User: What surface of the bacterial tRNA methyltransferase TrmO does this antibody Fv cover?

Target: MTNINFNPIGYIKSPFEKIEEIPPQSIYANDKKAIIEINQEYVDGLKGLDKLSHIIVLFYFNKSKDYSLITHTPWSKEKKGVFSTRSPRRPNAIGLSIVKLLKVTGNKVIIQGVDMLHGTPILDIKPYSKKLNP

Starting Fv: VH: EVQLLESGGGLVQPGGSLRLSCAASGFTFKYWGMMWVRQAPGKGLEWVSSINPDGSQIFYADTVKGRFTISRDNSKNTLYLQMNSLRAEDTAVYYCARILNDPTWAGVYWGQGTLVTVSS VL: QSALTQPASVSGSPGQSITISCTGTSSDLGPSSYVSWYQQHPGKAPKLMIYDNSNHLSGVSNRFSGSKSGNTASLTISGLQAEDEADYYCSSLSSGNSLVFGTGTKVTVL

Co-folded model of the target and the binder:
């Protein structure tokens, strides 16, 4: 069986330094800006990114230590399987955000609509397009 | 500078009613779930009720169901607890708390509490 | 009304480590449960120390650590200090959407 290992491509600088500052619904974070600082060895991978209006950011919930296949749902009467949720308590604690791209300068990717803690490791960046995403 | 300030506690006879208020400031109240937790003198913490940010989901401890009503007014940044048919065992300090919505009902910020005494 | 079981008291000398247990039924504290720990000094409101089983709230010393295994959660205080003398409560959201607190543990620093 093949082991799967990820190395972060960079880290986020966000306005959320404390968990209690992060709004429970991402729509309340729409105006919040952040900077992804890309490790120098990957900077050439940013070529052409500045032409996009929105990007997909894949990140790691580095504060999540356990998982549950059935998610406890405090505001709902229904339990759900974890893959029907965005809970960070999943077997591979990968997060996904679609964010507005404001600017790319050097190794910095400036984005808007962020709900991640400062220092969150970034795994990958992909283009977002309605043509590619039904 | 999150602040929560409970009020409305006092002495009441069994069978009576009280309405507690919790005034919130220093944060956008409508974004956060809230709860009431009580503590009888010399005893531990006991959850009373929880309410989600828009008030559409409400939960009660079995010991208070049918007697207590939690509500919120997001335009006034205020949480309420209407307590009816009060009993001696409802005597406690009542705290309001702002919770981490997901994944838990962890109380992050607490008021100082307001004392309710139910005594003949 | 259900409660999570904690020892009534735990004591230790300055600089030592102590552990407080918190045990519930599978419905009150199971694999999908999120356990929190609170510190309460006399006359004060509870203070959240640990959330989501093992995560520190901002400003909480890393001398406090939380863990969960099976139906039991644990809070460990290392490097025990006089100001750690307080009551400690665990809490868990049950499968029935009821928040359940532990019975509380008084920590005494000898």
């Amino acid at each position: 069986m093949t082991n799967i290992n990820f190395n972060p491509i960079g880290y986020i600088k966000s306005p959320f330094e404390k968990i209690e500052e992060i709004p429970p619904q991402s729509i309340y974070a729409n105006d919040k800006k952040a900077i992804i600082e890309i490790n120098q060895e990957y900077v050439d991978g940013l070529k052409g990114l500045d032409k996009l209006s929105h990007i997909i950011v894949l990140f790691y919930f580095n504060k999540s230590k356990d998982y549950s296949l059935i998610t406890h749902t405090p505001w709902s009467k229904e339990k759900k399987g974890v893959f029907s949720t965005r809970s960070p308590r999943r077997p591979n604690a990968i997060g996904l955000s679609i964010v507005k791209l404001l600017k790319v300068t050097g190794n910095k990717v400036i984005i808007q609509g962020v709900d991640m803690l400062h220092g969150t490791p970034i795994l990958d960046i992909k283009p977002y397009s309605k043509k590619l995403n039904p | 500078e999150v602040q929560l300030l409970e009020s409305g506690g006092g002495l009441v006879q069994p069978g009576g009613s009280l309405r507690l208020s919790c005034a919130a400031s220093g944060f956008t109240f409508k974004y956060w779930g809230m709860m009431w937790v009580r503590q009888a003198p010399g005893k531990g913490l006991e959850w009373v009720s929880s309410i989600n940010p828009d008030g559409s989901q409400i939960f009660y401890a079995d010991t208070v169901k049918g007697r207590f009503t939690i509500s919120r007014d997001n335009s006034k940044n205020t949480l309420y607890l209407q307590m009816n048919s009060l009993r001696a065992e409802d005597t406690a300090v009542y705290y309001c708390a702002r919770i981490l919505n997901d994944p838990t009902w962890a109380g992050v910020y607490w008021g100082q509490g307001t004392l309710v005494t139910v005594s003949s | 009304q259900s409660a999570l079981t904690q020892p009534a008291s735990v004591s230790g000398s300055p600089g030592q480590s102590i552990t407080i247990s918190c045990t519930g039924t599978s419905s009150d504290l199971g694999p999908s449960s999120y356990v929190s720990w609170y510190q309460q000094h006399p006359g004060k409101a509870p203070k959240l120390m640990i959330y989501d089983n093992s995560n520190h709230l901002s400003g909480v010393s890393n001398r406090f650590s939380g863990s969960k295994s099976g139906n039991t959660a644990s809070l460990t205080i290392s490097g025990l200090q006089a100001e750690d003398e307080a009551d400690y409560y665990c809490s868990s959201l049950s499968s029935g959407n009821s928040l359940v607190f532990g019975t509380g543990t008084k920590v005494t620093v000898l």

Reply: It covers mostly loops, including TrmO's hydrophobic P74 and W75 and basic K77, K79 and R89, plus a partly helical stretch from K18 to Y28. Antibody residues carry a VH or VL label, target residues have none, and numbering is sequential along each chain. All structures and binding effects here are computed, with no experiment to confirm them.

User: What does VL S95Y in CDR-L3 do?

Reply: Predicted affinity is about the same. Serine grazes H72 and K79, while tyrosine rests against K79 without evident benefit. The starting Fv remains the template, the best design so far.

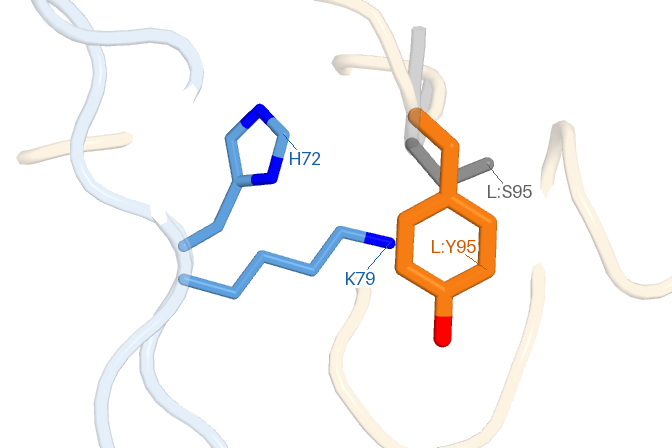
VL S95Y beside H72 and K79, with the old side chain gray, the new one orange and target residues blue. Dashes in these pictures mark polar contacts in a single prediction; the text goes by what most predictions agree on, which may be fewer bonds.

User: What about VH Y31K with VL P31V and S58G?

Reply: This variant has lower predicted affinity. In the template, VH Y31 lies against Y28, VL P31 skims S68, and VL S58 meets K18 and hydrogen-bonds to E20. Losing the ring or that bond could matter, but the variant cannot be placed reliably.

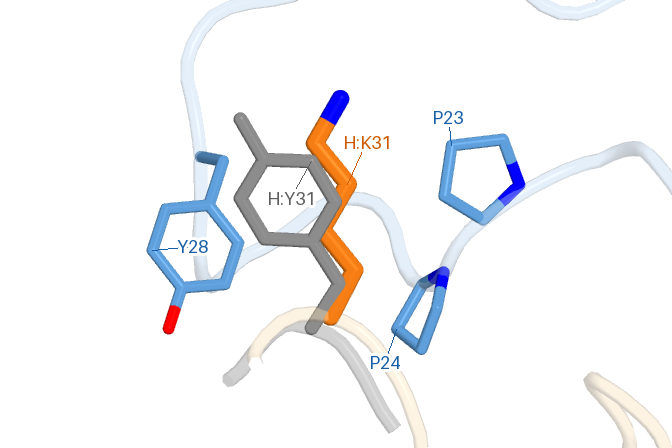
VH Y31K with P23, P24 and Y28.

User: And VH L100P with VL S32T and N97D?

Reply: Predicted affinity is lower. Beforehand, VH L100 contacts I19 and E20, VL S32 brushes S68, I70 and R89, and VL N97 hydrogen-bonds to the S76 backbone. The new binding geometry is uncertain, so distortion of CDR-H3 by proline is only a possibility.

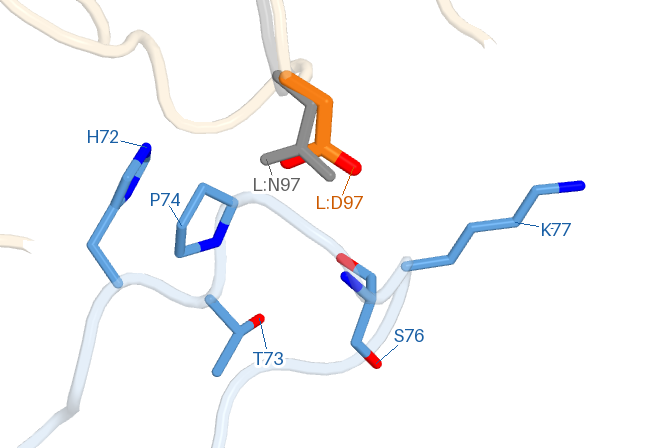
VL N97D overlaid on the template's pose, beside the loop from H72 to K77.

User: How does VH Y109N fare with VL Y51M and S54Y?

Reply: The prediction is lower affinity. The swaps remove rings that lie against E20 and I19, respectively, and enlarge a serine close to K65. Lost aromatic packing may contribute, though no dependable pose shows it.

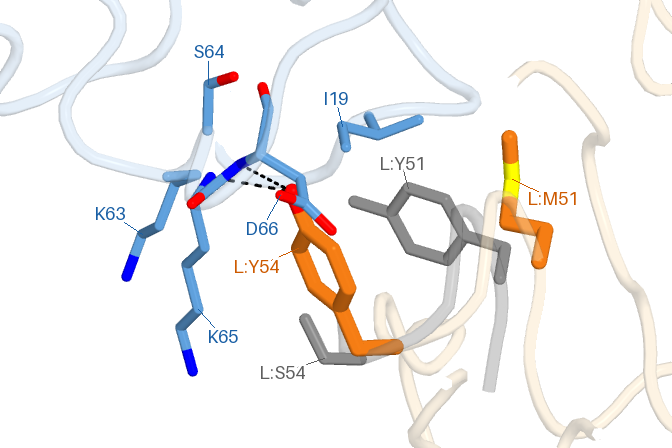
VL S54Y and Y51M with I19, K65 and D66.

User: What happens with VH P103Y in CDR-H3 and VL S32G in CDR-L1?

Reply: Predicted affinity is higher, and this variant becomes the template. Where proline hardly reaches P74, tyrosine presses against P74 and R89. The glycine backbone hydrogen-bonds to S68, replacing serine's faint contacts. VH D102 also gains contact with P74 and hydrogen bonds to Q25 and W75, while VH N101 leaves P24. The ring may fill spare room and glycine may relax its loop, but their effects are not separated.

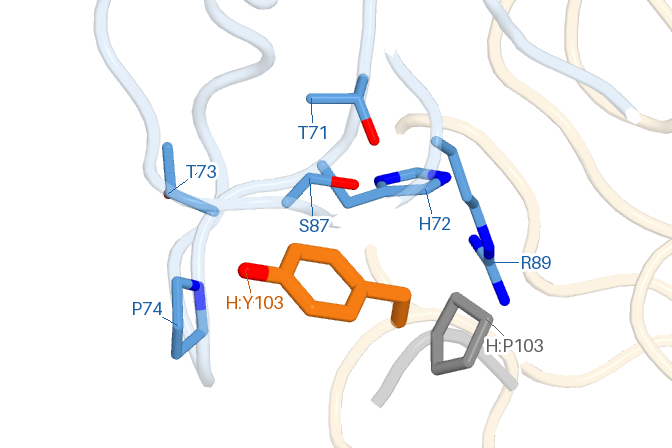
VH P103Y with P74, S87 and R89.

User: What follows from VL N97A?

Reply: Predicted affinity holds steady, and the template keeps asparagine. Alanine trades the S76 backbone bond for contact with K77, and VH D102 loses its bond to Q25. Those bonds seem dispensable in this setting.

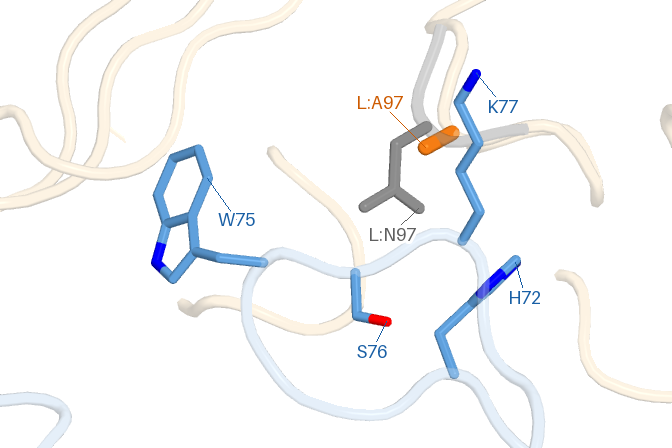
VL N97A beside S76 and K77.

User: Suppose VH V108R and Y109F come with VL Y51W?

Reply: Predicted affinity is far lower. Both original VH residues sit against E20, and the VL framework tyrosine against I19. Arginine might seem to suit glutamate, yet it and tryptophan could crowd this helical patch. Without a trustworthy pose, that remains a guess.

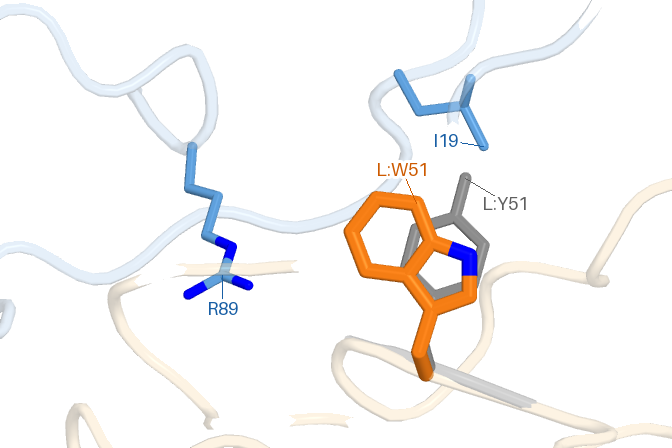
VL Y51W overlaid on the template's pose, with I19 and R89.

User: What about VL G32D, Y34T and S95D?

Reply: Together they give higher predicted affinity, and all three enter the template. VL D32 exchanges the S68 backbone bond for contact with I70 and a salt bridge to K79. VL D95 also pairs with K79, which serine only grazes. Threonine keeps tyrosine's R89 contact but releases S68. Elsewhere, VL N53 gains a hydrogen bond to D66 and VL D52 loses its salt bridge to R89. Negative charge around K79 plausibly helps, although no swap is isolated.

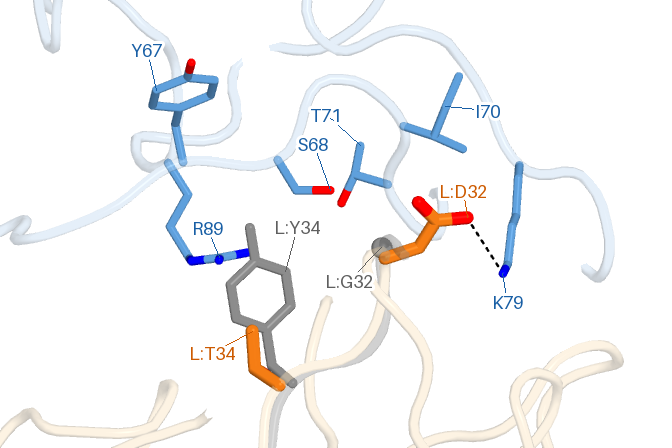
VL G32D and Y34T with S68, I70, K79 and R89.

User: Does VL G96T in CDR-L3 change anything?

Reply: Predicted affinity is essentially unchanged, so the template stands. Glycine only skims K77, and threonine finds no lasting contact.

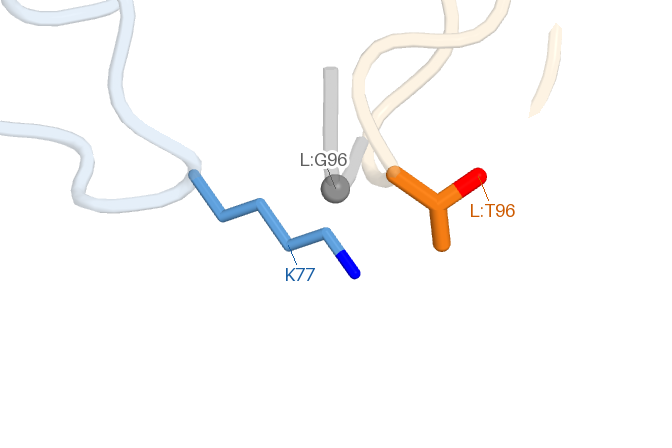
VL G96T with K77.

User: And VH P53K in CDR-H2?

Reply: It leaves predicted affinity about level and is not kept. Lysine gives up proline's contact with W75 and brushes Y28. New contacts of VH Y31 with P24 and VH Y103 with T71 may compensate.

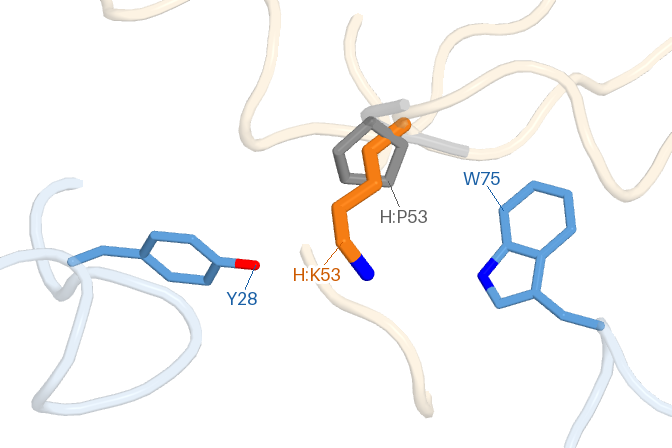
VH P53K with Y28 and W75.

User: How do VH F59L and D102E do with VL D32W?

Reply: Predicted affinity comes out lower. Leucine retains W75 but loses K77, and the longer glutamate loses aspartate's hydrogen bond to W75. Tryptophan lies against I70 and K79 but cannot form a salt bridge. These losses may outweigh a new bond from VH Q57 to the W75 backbone.

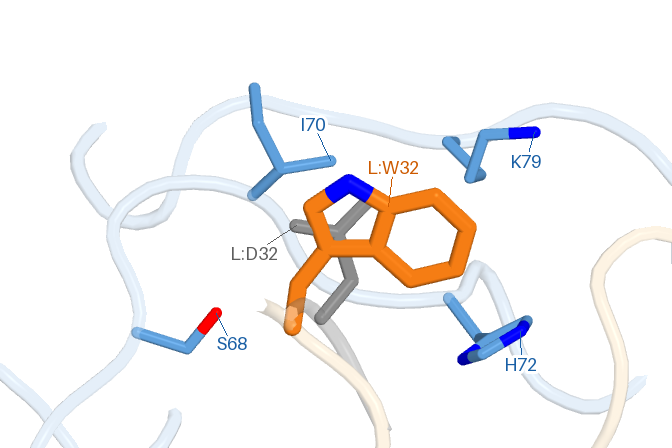
VL D32W with I70 and K79.

User: What of VH Y31V and Y103V with VL D95H?

Reply: Lower affinity is predicted. VH V31 still meets Y28, but VH V103 loses the ring's contacts with P74 and S87 and scarcely reaches H72 and T73. Histidine touches K79 without aspartate's salt bridge. Either loss could be responsible.

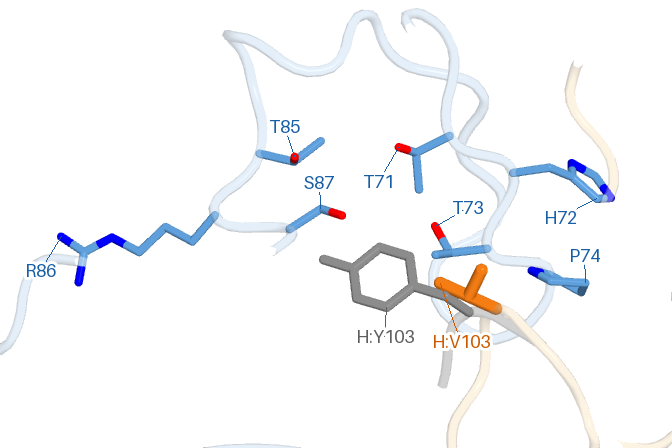
VH Y103V with H72, T73, P74 and S87.

User: What does VL L57I in CDR-L2 do?

Reply: Predicted affinity hardly moves, and leucine stays. Both of these similar side chains rest against E20.

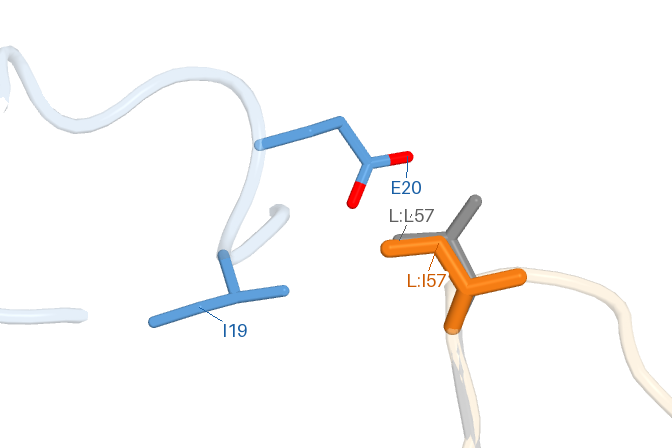
VL L57I with I19 and E20.

User: And VL L57I together with S58D?

Reply: The pair roughly matches the template in predicted affinity and is not adopted. Isoleucine now only grazes I19 and E20. Aspartate keeps serine's K18 contact but loses the E20 hydrogen bond, suggesting that bond matters little.

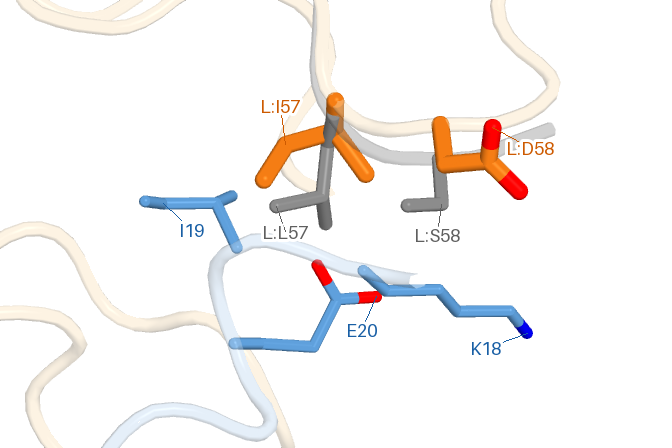
VL S58D and L57I with K18, I19 and E20.

User: How about VH R98P with VL S54R?

Reply: Here predicted affinity is lower. Proline loses arginine's hydrogen bond to the E20 backbone and may strain the base of CDR-H3, though VH W32 gains contact with E20. VL R54 replaces a backbone bond to K65 with packing against K65 and D66 and a salt bridge to D66, while VL N53 loses its D66 bond. The added charge pair apparently cannot offset the losses.

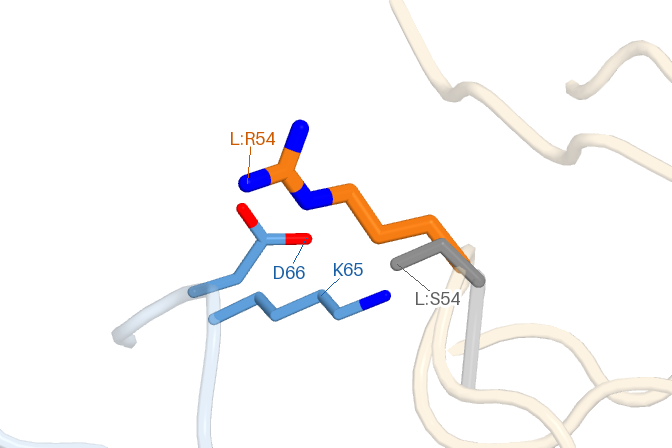
VL S54R with K65 and D66.

User: What comes of VH W105P in CDR-H3?

Reply: This swap gives higher predicted affinity and joins the template. Tryptophan lies against W75, whereas proline meets P74. VH Y103 gains contacts with T71 and T73 and a hydrogen bond to the R86 backbone, while VL L57 and S58 let go of E20. The small, rigid ring may help the loop seat that tyrosine more closely.

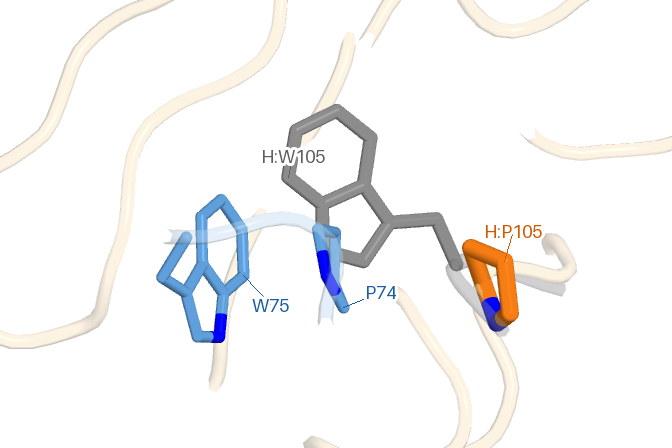
VH W105P with P74 and W75.

User: And VL Y51W with N97Y?

Reply: The variant's predicted affinity is lower. Tryptophan preserves the I19 contact. In this template, VL N97 hydrogen-bonds to H72 and the backbones of T73, P74, S76 and K77. Tyrosine instead leans on H72, S76 and K77 and bonds to the E78 backbone, while VH Q57 leaves W75. Losing asparagine's network is a plausible cause, but tryptophan may contribute too.

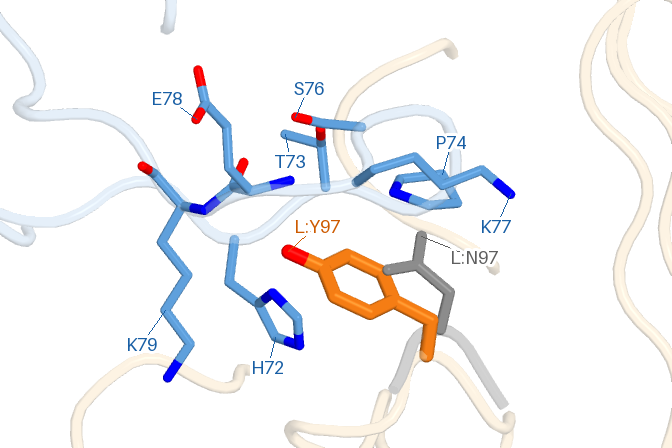
VL N97Y beside the loop from H72 to K79.

User: Which design is best overall?

Reply: It carries VH P103Y and W105P with VL S32D (by way of glycine), Y34T and S95D. Its predicted affinity is far higher than the starting Fv's, with moderate confidence in the modeled interface.

Its sequence: VH: EVQLLESGGGLVQPGGSLRLSCAASGFTFKYWGMMWVRQAPGKGLEWVSSINPDGSQIFYADTVKGRFTISRDNSKNTLYLQMNSLRAEDTAVYYCARILNDYTPAGVYWGQGTLVTVSS VL: QSALTQPASVSGSPGQSITISCTGTSSDLGPDSTVSWYQQHPGKAPKLMIYDNSNHLSGVSNRFSGSKSGNTASLTISGLQAEDEADYYCSSLSDGNSLVFGTGTKVTVL

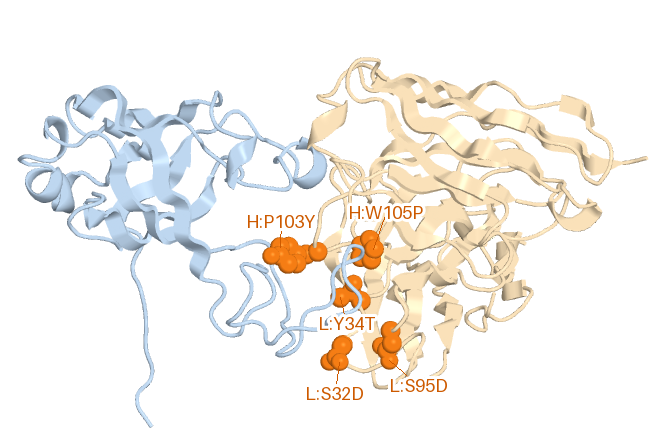
The final complex, with TrmO pale blue, the Fv pale orange and side chains that differ from the start as orange spheres.

User: What does this target want from a binder?

Reply: The predictions favor a close fit around P74 and W75: hydrophobic VH F59 and I99, a short hydrogen-bonding acid at VH 102, tyrosine at VH 103 and proline at VH 105. Only the proline's benefit is shown by a lone swap. They also favor acids at VL 32 and 95 facing K79. Asparagine at VL 97 suits the target loop's backbone, although alanine is tolerated in an earlier template.

Around I19 and E20, they favor keeping VH R98, L100, V108 and Y109 and VL Y51, while VL 57 and 58 allow some variation. They disfavor variants that put proline at VH 98 or 100, replace VL Y51 or remove an acid beside K79, though each of those warnings rests on combined swaps.